A nanobody against a diguanylate cyclase phosphodiesterase domain

The surface this nanobody covered was a mostly helical patch, with aromatic side chains in the middle and charged ones around the rim. It belonged to a diguanylate cyclase phosphodiesterase domain-containing protein from Companilactobacillus. Nothing was measured at the bench: the structures and all effects on binding came from computation.

The target sequence: MSLQNIKEFSLLLHQYNIALVIDDVGTGSNTFDNIKFLLPYVDKIKLAMQNLRMENRAEEIPGYIAFWVKQAKKYCLDMVLEGVEDSNDQVLAEKFGIDLQQGYLYGKPSMV

The starting nanobody: EVQLVESGGGLVQAGGSLRLSCVASGIDLSDKFLAWYRQPPGNERDWVATIFDGITSYADSVKGRFTVSRDNAKNTLYLQMNSLEPEDTATYYCWDYEEDIWGQGTLVTVSS

Residues were numbered sequentially along each chain, without an antibody numbering scheme. At the outset, the binder's F33 in CDR1, F52 in CDR2, and Y97 and E98 in CDR3 surrounded target F67, while its framework residues Y37 and W47 met target E60. Every swap was made in the binder, and each mutant was built on and compared with the best design so far, called the template.

Mutant 1. E99A removed a CDR3 glutamate that formed a salt bridge with target K36 but also lay near the like charge of target D33. Predicted binding was weaker, and the starting design remained the template. The alanine only grazed D33, so here the lost bridge probably outweighed any relief from repulsion.

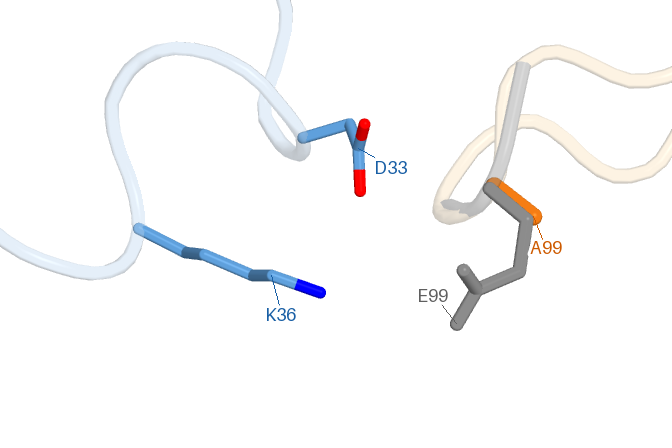
E99A beside target D33 and K36, with the old side chain in gray, the new one in orange and target residues in blue. Here and below, any dashes link polar atoms that lie close in one sampled model; the text follows the consensus of the predictions, so the two can differ.

Mutant 2. Y97A and E98K changed neighbours in CDR3. The tyrosine had rested on target F32, Y64 and F67, and the glutamate on F32 and F67. The modelled interface deteriorated sharply, and no reliable placement of the binder emerged. Losing a broad aromatic contact was a plausible cause, although the charge reversal could also have contributed.

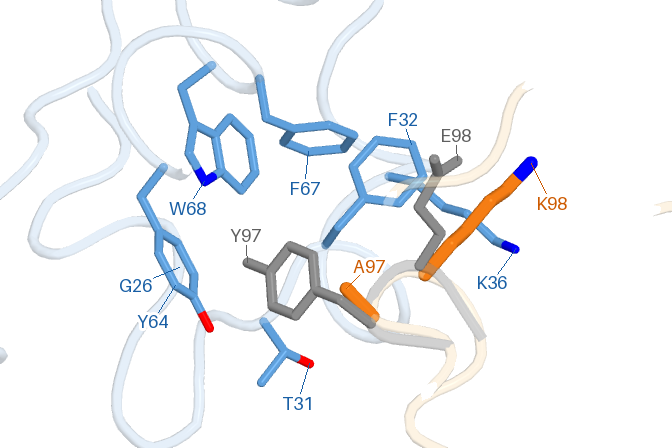
Y97A and E98K laid onto the template's pose, near target F32, Y64 and F67.

Mutant 3. E98N and D100N turned two CDR3 acids into neutral amides. E98 had lain against target F32 and F67, while D100 had no lasting contact. The pair was expected to enhance affinity and became the template. N98 kept both phenylalanine contacts, N100 reached target D33, and binder Y97 gained contacts with target G26 and T31, including a hydrogen bond to the G26 backbone. Less negative charge near D33 may have helped, though neither swap was tried alone.

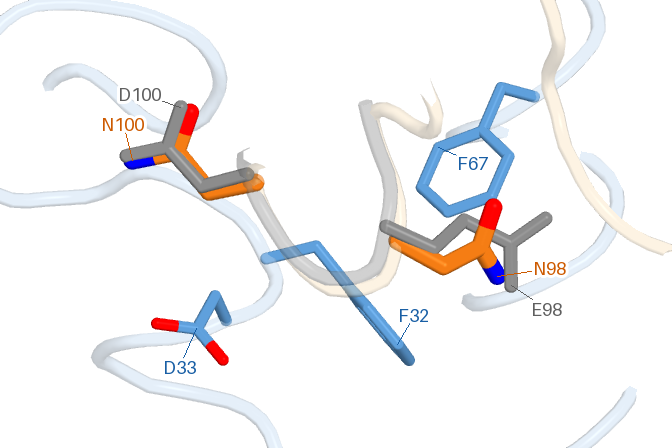
E98N and D100N with target F32, D33 and F67.

Mutant 4. F33L replaced the CDR1 ring lying on target G63, Y64 and F67, and D53G removed a CDR2 salt bridge to target K70. Predicted binding was far weaker, with no trustworthy pose. Leucine may have covered the helix less well than a flat ring, and glycine offered the lysine no side chain.

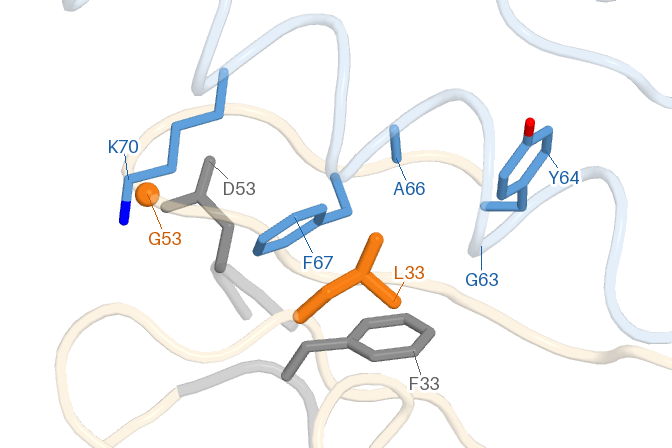
F33L and D53G with target G63, Y64, F67 and K70.

Mutant 5. F52I and D53Q both lay in CDR2, where the phenylalanine covered target A66, F67 and K70 and the aspartate paired with K70. This mutant was markedly inferior by the score, and its position on the target was uncertain. A branched side chain might have fitted the ring's site poorly, but the charge pair was removed at the same time.

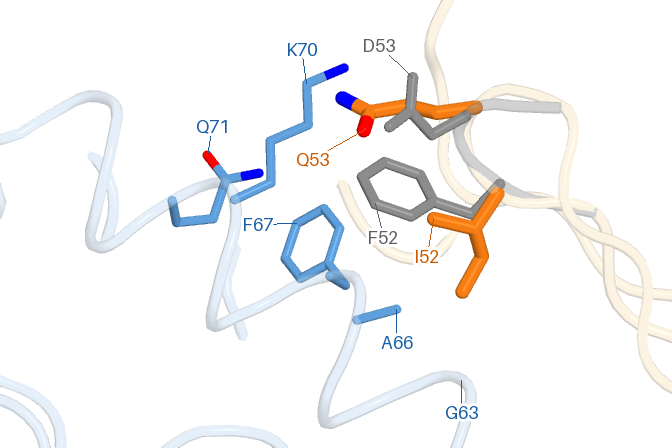
F52I and D53Q laid onto the template's pose, near target A66, F67 and K70.

Mutant 6. Y97V shortened the CDR3 residue that touched target G26, T31, F32, Y64 and F67 and hydrogen-bonded to the backbone of G26 and F32. The swap was expected to reduce affinity. Valine retained only Y64, and binder N100 lost target D33. Binder I55 did reach target F96, and binder N98 formed a backbone hydrogen bond with D33, but these apparently could not replace the tyrosine's ring and hydroxyl.

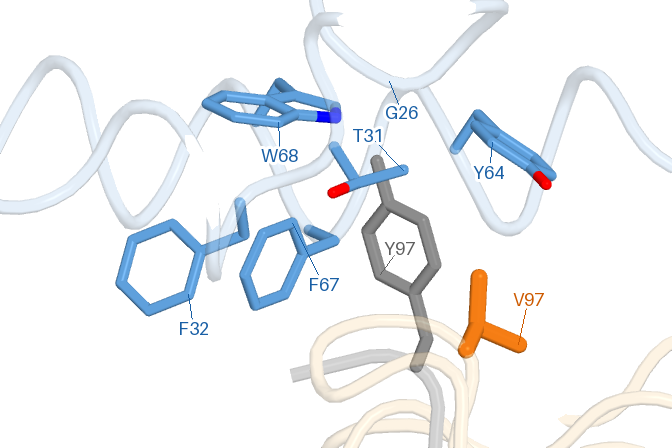
Y97V among target G26, T31, F32, Y64 and F67.

Mutant 7. K32R exchanged one positive side chain for another at a CDR1 position with no persistent target contact. The modelled interface improved, and the swap was carried forward. Arginine made no stable contact either. Elsewhere, binder D31 gained a salt bridge to target K70, and binder W47 traded target E59 for R57 and took over from binder Y37 in hydrogen-bonding to target E60. Binder F52 lost its touch on K70. Any benefit seemed indirect, and the contacts did not reveal its cause.

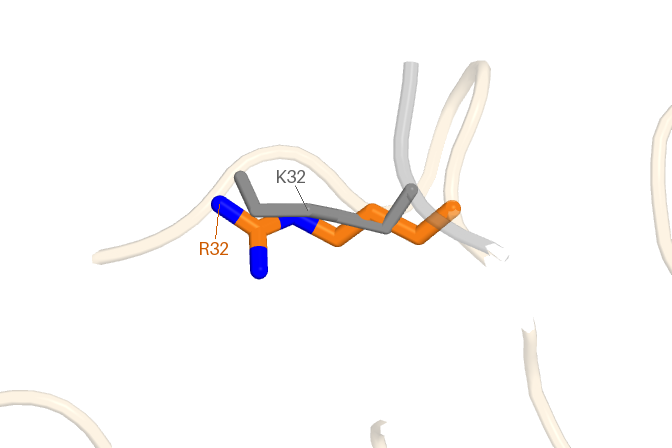
K32R, with no target residue close enough to be drawn.

Mutant 8. F33G stripped away the CDR1 side chain covering target G63, Y64 and F67, while E99D shortened the CDR3 acid paired with target K36. Predicted binding fell steeply, and the binder could not be placed with confidence. A gap in the middle of the interface seemed the likelier cause, though the shorter acid was not tested separately.

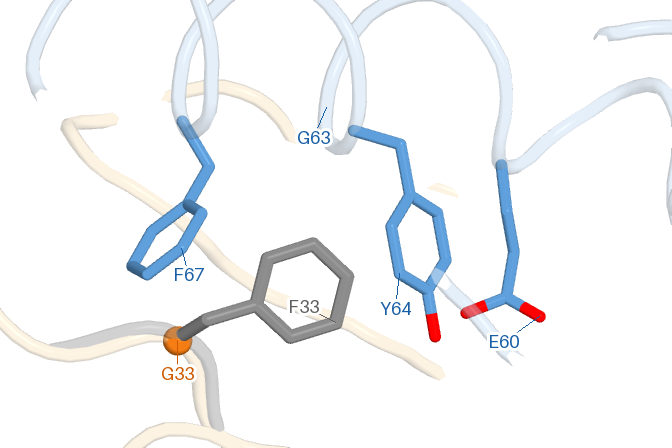
F33G laid onto the template's pose, near target G63, Y64 and F67.

Mutant 9. W95R and E99A altered CDR3, where the tryptophan only brushed target Y64 and the glutamate bridged to target K36. Predicted binding was stronger, and this became the template. The binder shifted, and its R32 now formed a salt bridge with target D33. Binder Y37 regained its hydrogen bond to target E60, W47 returned to target E59, and the contacts gained in mutant 7 disappeared. R95 itself sat near the like charge of target R57, and A99 scarcely met D33. Since E99A alone had been unfavorable in the starting design, the gain probably depended on the surrounding swaps and the new pose.

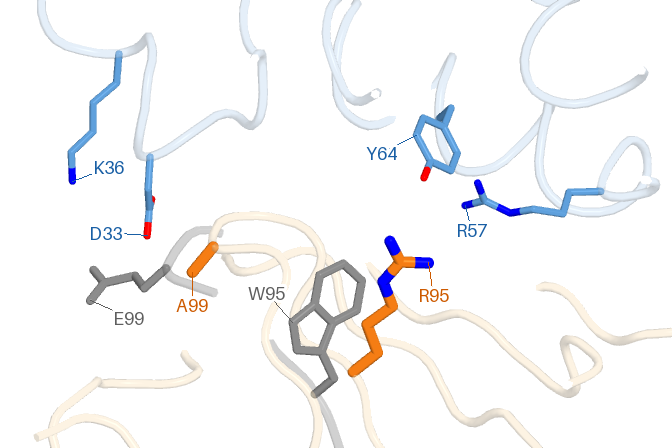
W95R and E99A with target D33, K36, R57 and Y64.

Mutant 10. D53I replaced the CDR2 acid that lay against target K70 and paired with its charge. Y97F removed the hydroxyl from a CDR3 tyrosine that now hydrogen-bonded to target E60 and rested on Y64. Together they were expected to reduce affinity greatly, and no dependable pose was found. Both swaps took a polar partner from a charged target residue, so either could have mattered.

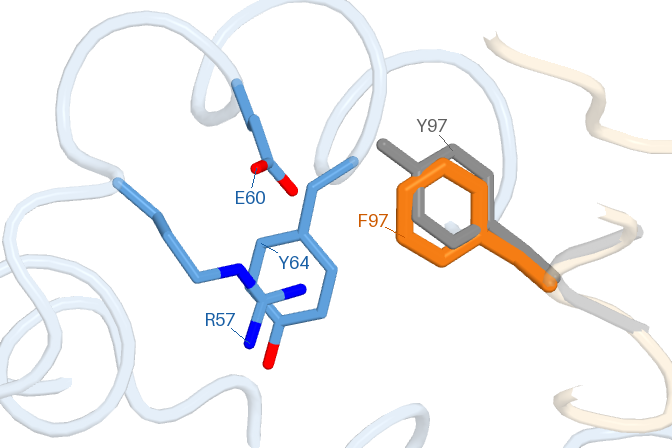
Y97F with target R57, E60 and Y64.

Mutant 11. R32Y put an aromatic ring in place of the CDR1 arginine paired with target D33. The modelled interface deteriorated badly, leaving the binding arrangement unresolved. Tyrosine could not supply a positive charge, and this single swap suggested that the shifted pose relied on that salt bridge.

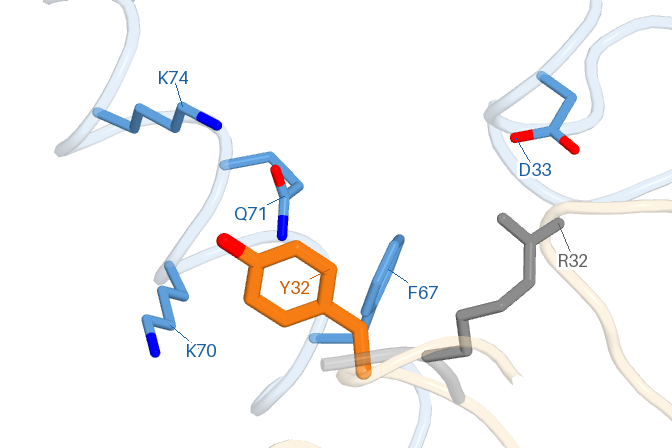
R32Y laid onto the template's pose, near target D33, F67 and K70.

Mutant 12. D53Q neutralized the CDR2 partner of target K70, and R95Q neutralized the CDR3 arginine near target R57. Predicted binding was essentially unchanged, so the template stayed. Q53 still leaned on K70 without a salt bridge, while Q95 had no regular contact. Binder Y37 gained a hydrogen bond to target Y64, binder Y97 exchanged its bond to target E60 for contacts with G26 and F67, and binder F52 lost target A66. Relief of repulsion may have offset the lost bridge. Tolerance of D53Q here also cast suspicion on F52I in mutant 5, albeit on a different template.

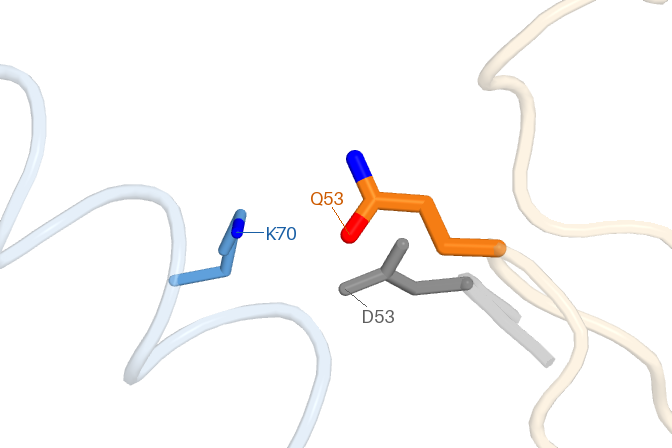
D53Q beside target K70.

Mutant 13. F33Y added a hydroxyl to the CDR1 ring on target G63, Y64 and F67. N98E restored an acid in CDR3, where asparagine touched target F32 and F67 and made backbone hydrogen bonds with target F32 and D33. By the score the mutant was far inferior, and its pose was unreliable. The hydroxyl might have crowded a snug site, or the acid might have been repelled by D33.

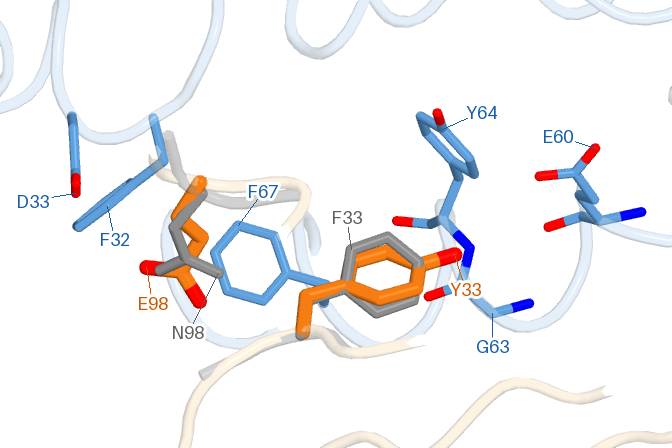
F33Y and N98E laid onto the template's pose, near target F32, D33, Y64 and F67.

Mutant 14. A59I enlarged a CDR2 residue that just reached target E59, and N98D put a charge on the CDR3 residue beside target F32, D33 and F67. Predicted binding was much weaker, and no convincing complex formed in the model. Aspartate closely matches asparagine in shape, which again pointed to repulsion near D33, though the bulkier isoleucine could also have been responsible.

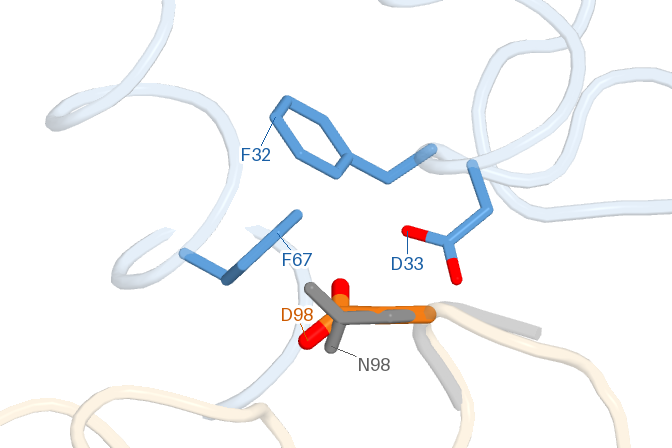
N98D laid onto the template's pose, near target F32, D33 and F67.

Mutant 15. A99S added a hydroxyl to the CDR3 alanine that skimmed target D33. The two designs were about level by the score, and alanine was kept. Serine made the same marginal contact, suggesting that either small neutral residue suited this edge of the interface.

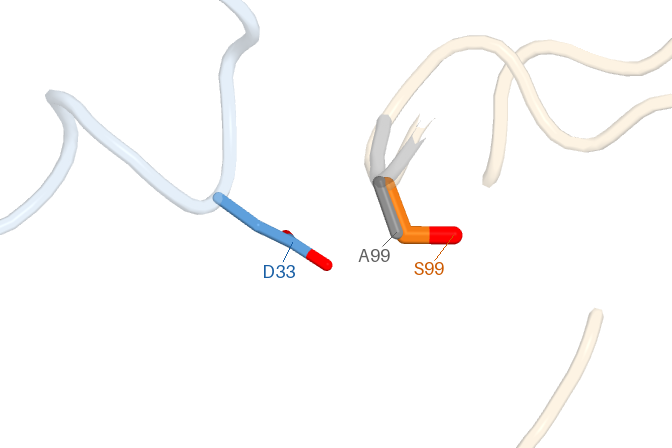
A99S beside target D33.

Mutant 16. D31R reversed a CDR1 charge at the fringe of target F67, and I55V trimmed a CDR2 residue at the fringe of target A66. The combination was expected to reduce affinity and was dropped. Neither new side chain held a contact, although binder A99 settled against target D33. Such small contact changes did not readily explain the decline.

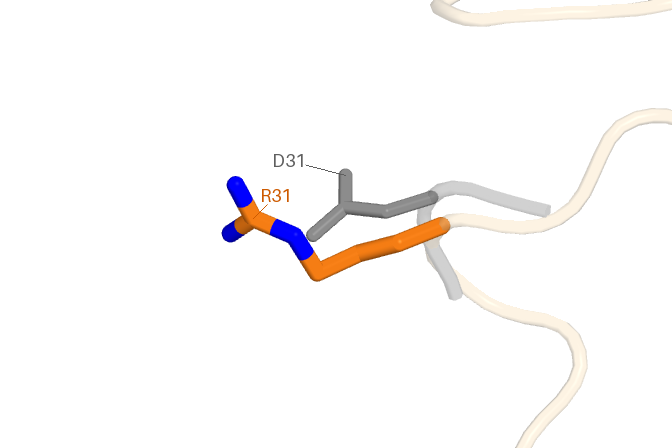
D31R, with no target residue near enough to be drawn.

Mutant 17. F33M substituted a flexible chain for the CDR1 ring on target G63, Y64 and F67, and D53S shortened the CDR2 salt-bridge partner of target K70. The modelled interface deteriorated substantially. Methionine reached only F67, binder Y97 lost target Y64, and serine made a hydrogen bond to K70. Since mutant 12 had tolerated losing that bridge, the thinner packing around Y64 was the more likely explanation.

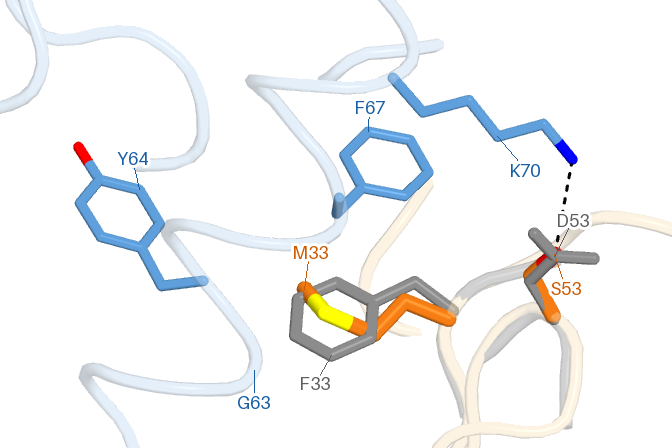
F33M and D53S with target G63, Y64, F67 and K70.

Mutant 18. F33S and F52G removed the CDR1 ring on target G63, Y64 and F67 and the CDR2 ring on target A66, F67 and K70. Predicted binding was drastically weaker, with no credible pose. Serine and glycine presumably left most of this helical face uncovered.

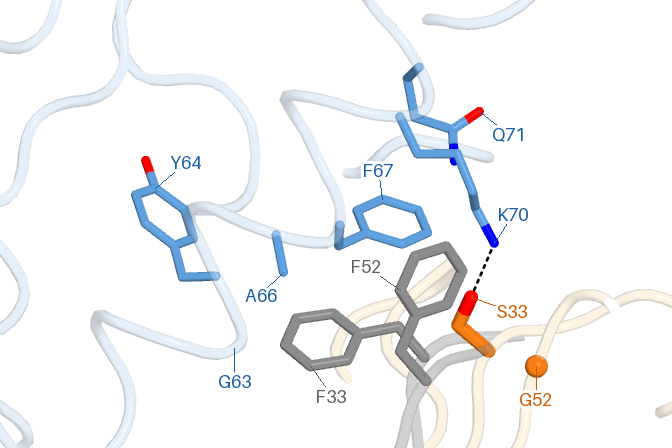
F33S and F52G with target G63, Y64, A66, F67 and K70.

The best design overall was mutant 9, carrying K32R, W95R, E98N, E99A and D100N. It was far superior to the start by the score, and its interface was modelled with confidence.

Its sequence: EVQLVESGGGLVQAGGSLRLSCVASGIDLSDRFLAWYRQPPGNERDWVATIFDGITSYADSVKGRFTVSRDNAKNTLYLQMNSLEPEDTATYYCRDYNANIWGQGTLVTVSS

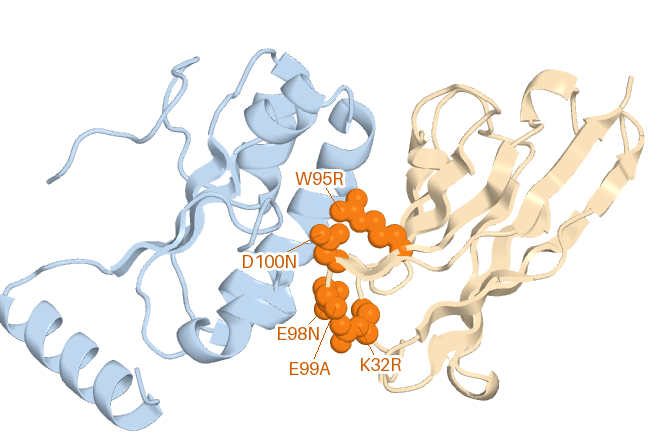
The final complex, with the target in pale blue, the binder in pale orange and the side chains that differ from the start as orange spheres.

What the predictions favored on this target was aromatic cover for the helix bearing G63, Y64, A66 and F67. That meant phenylalanine at binder positions 33 and 52 and tyrosine at 97. Every mutant that replaced one of these fared worse, although only Y97V did so in isolation.

Near target F32 and D33, the predictions favored arginine at binder position 32 for a salt bridge, neutral asparagines at 98 and 100, and, in the final pose, alanine or serine at 99. At the rim, binder Y37 and W47 met target E60 and were never varied. Binder D53 paired with target K70, but glutamine served about as well when accompanied by R95Q, so neither charge appeared indispensable.

The changes to avoid, by these predictions, were shrinking the central rings, giving up the arginine at binder position 32, and probably returning an acid to position 98 beside target D33.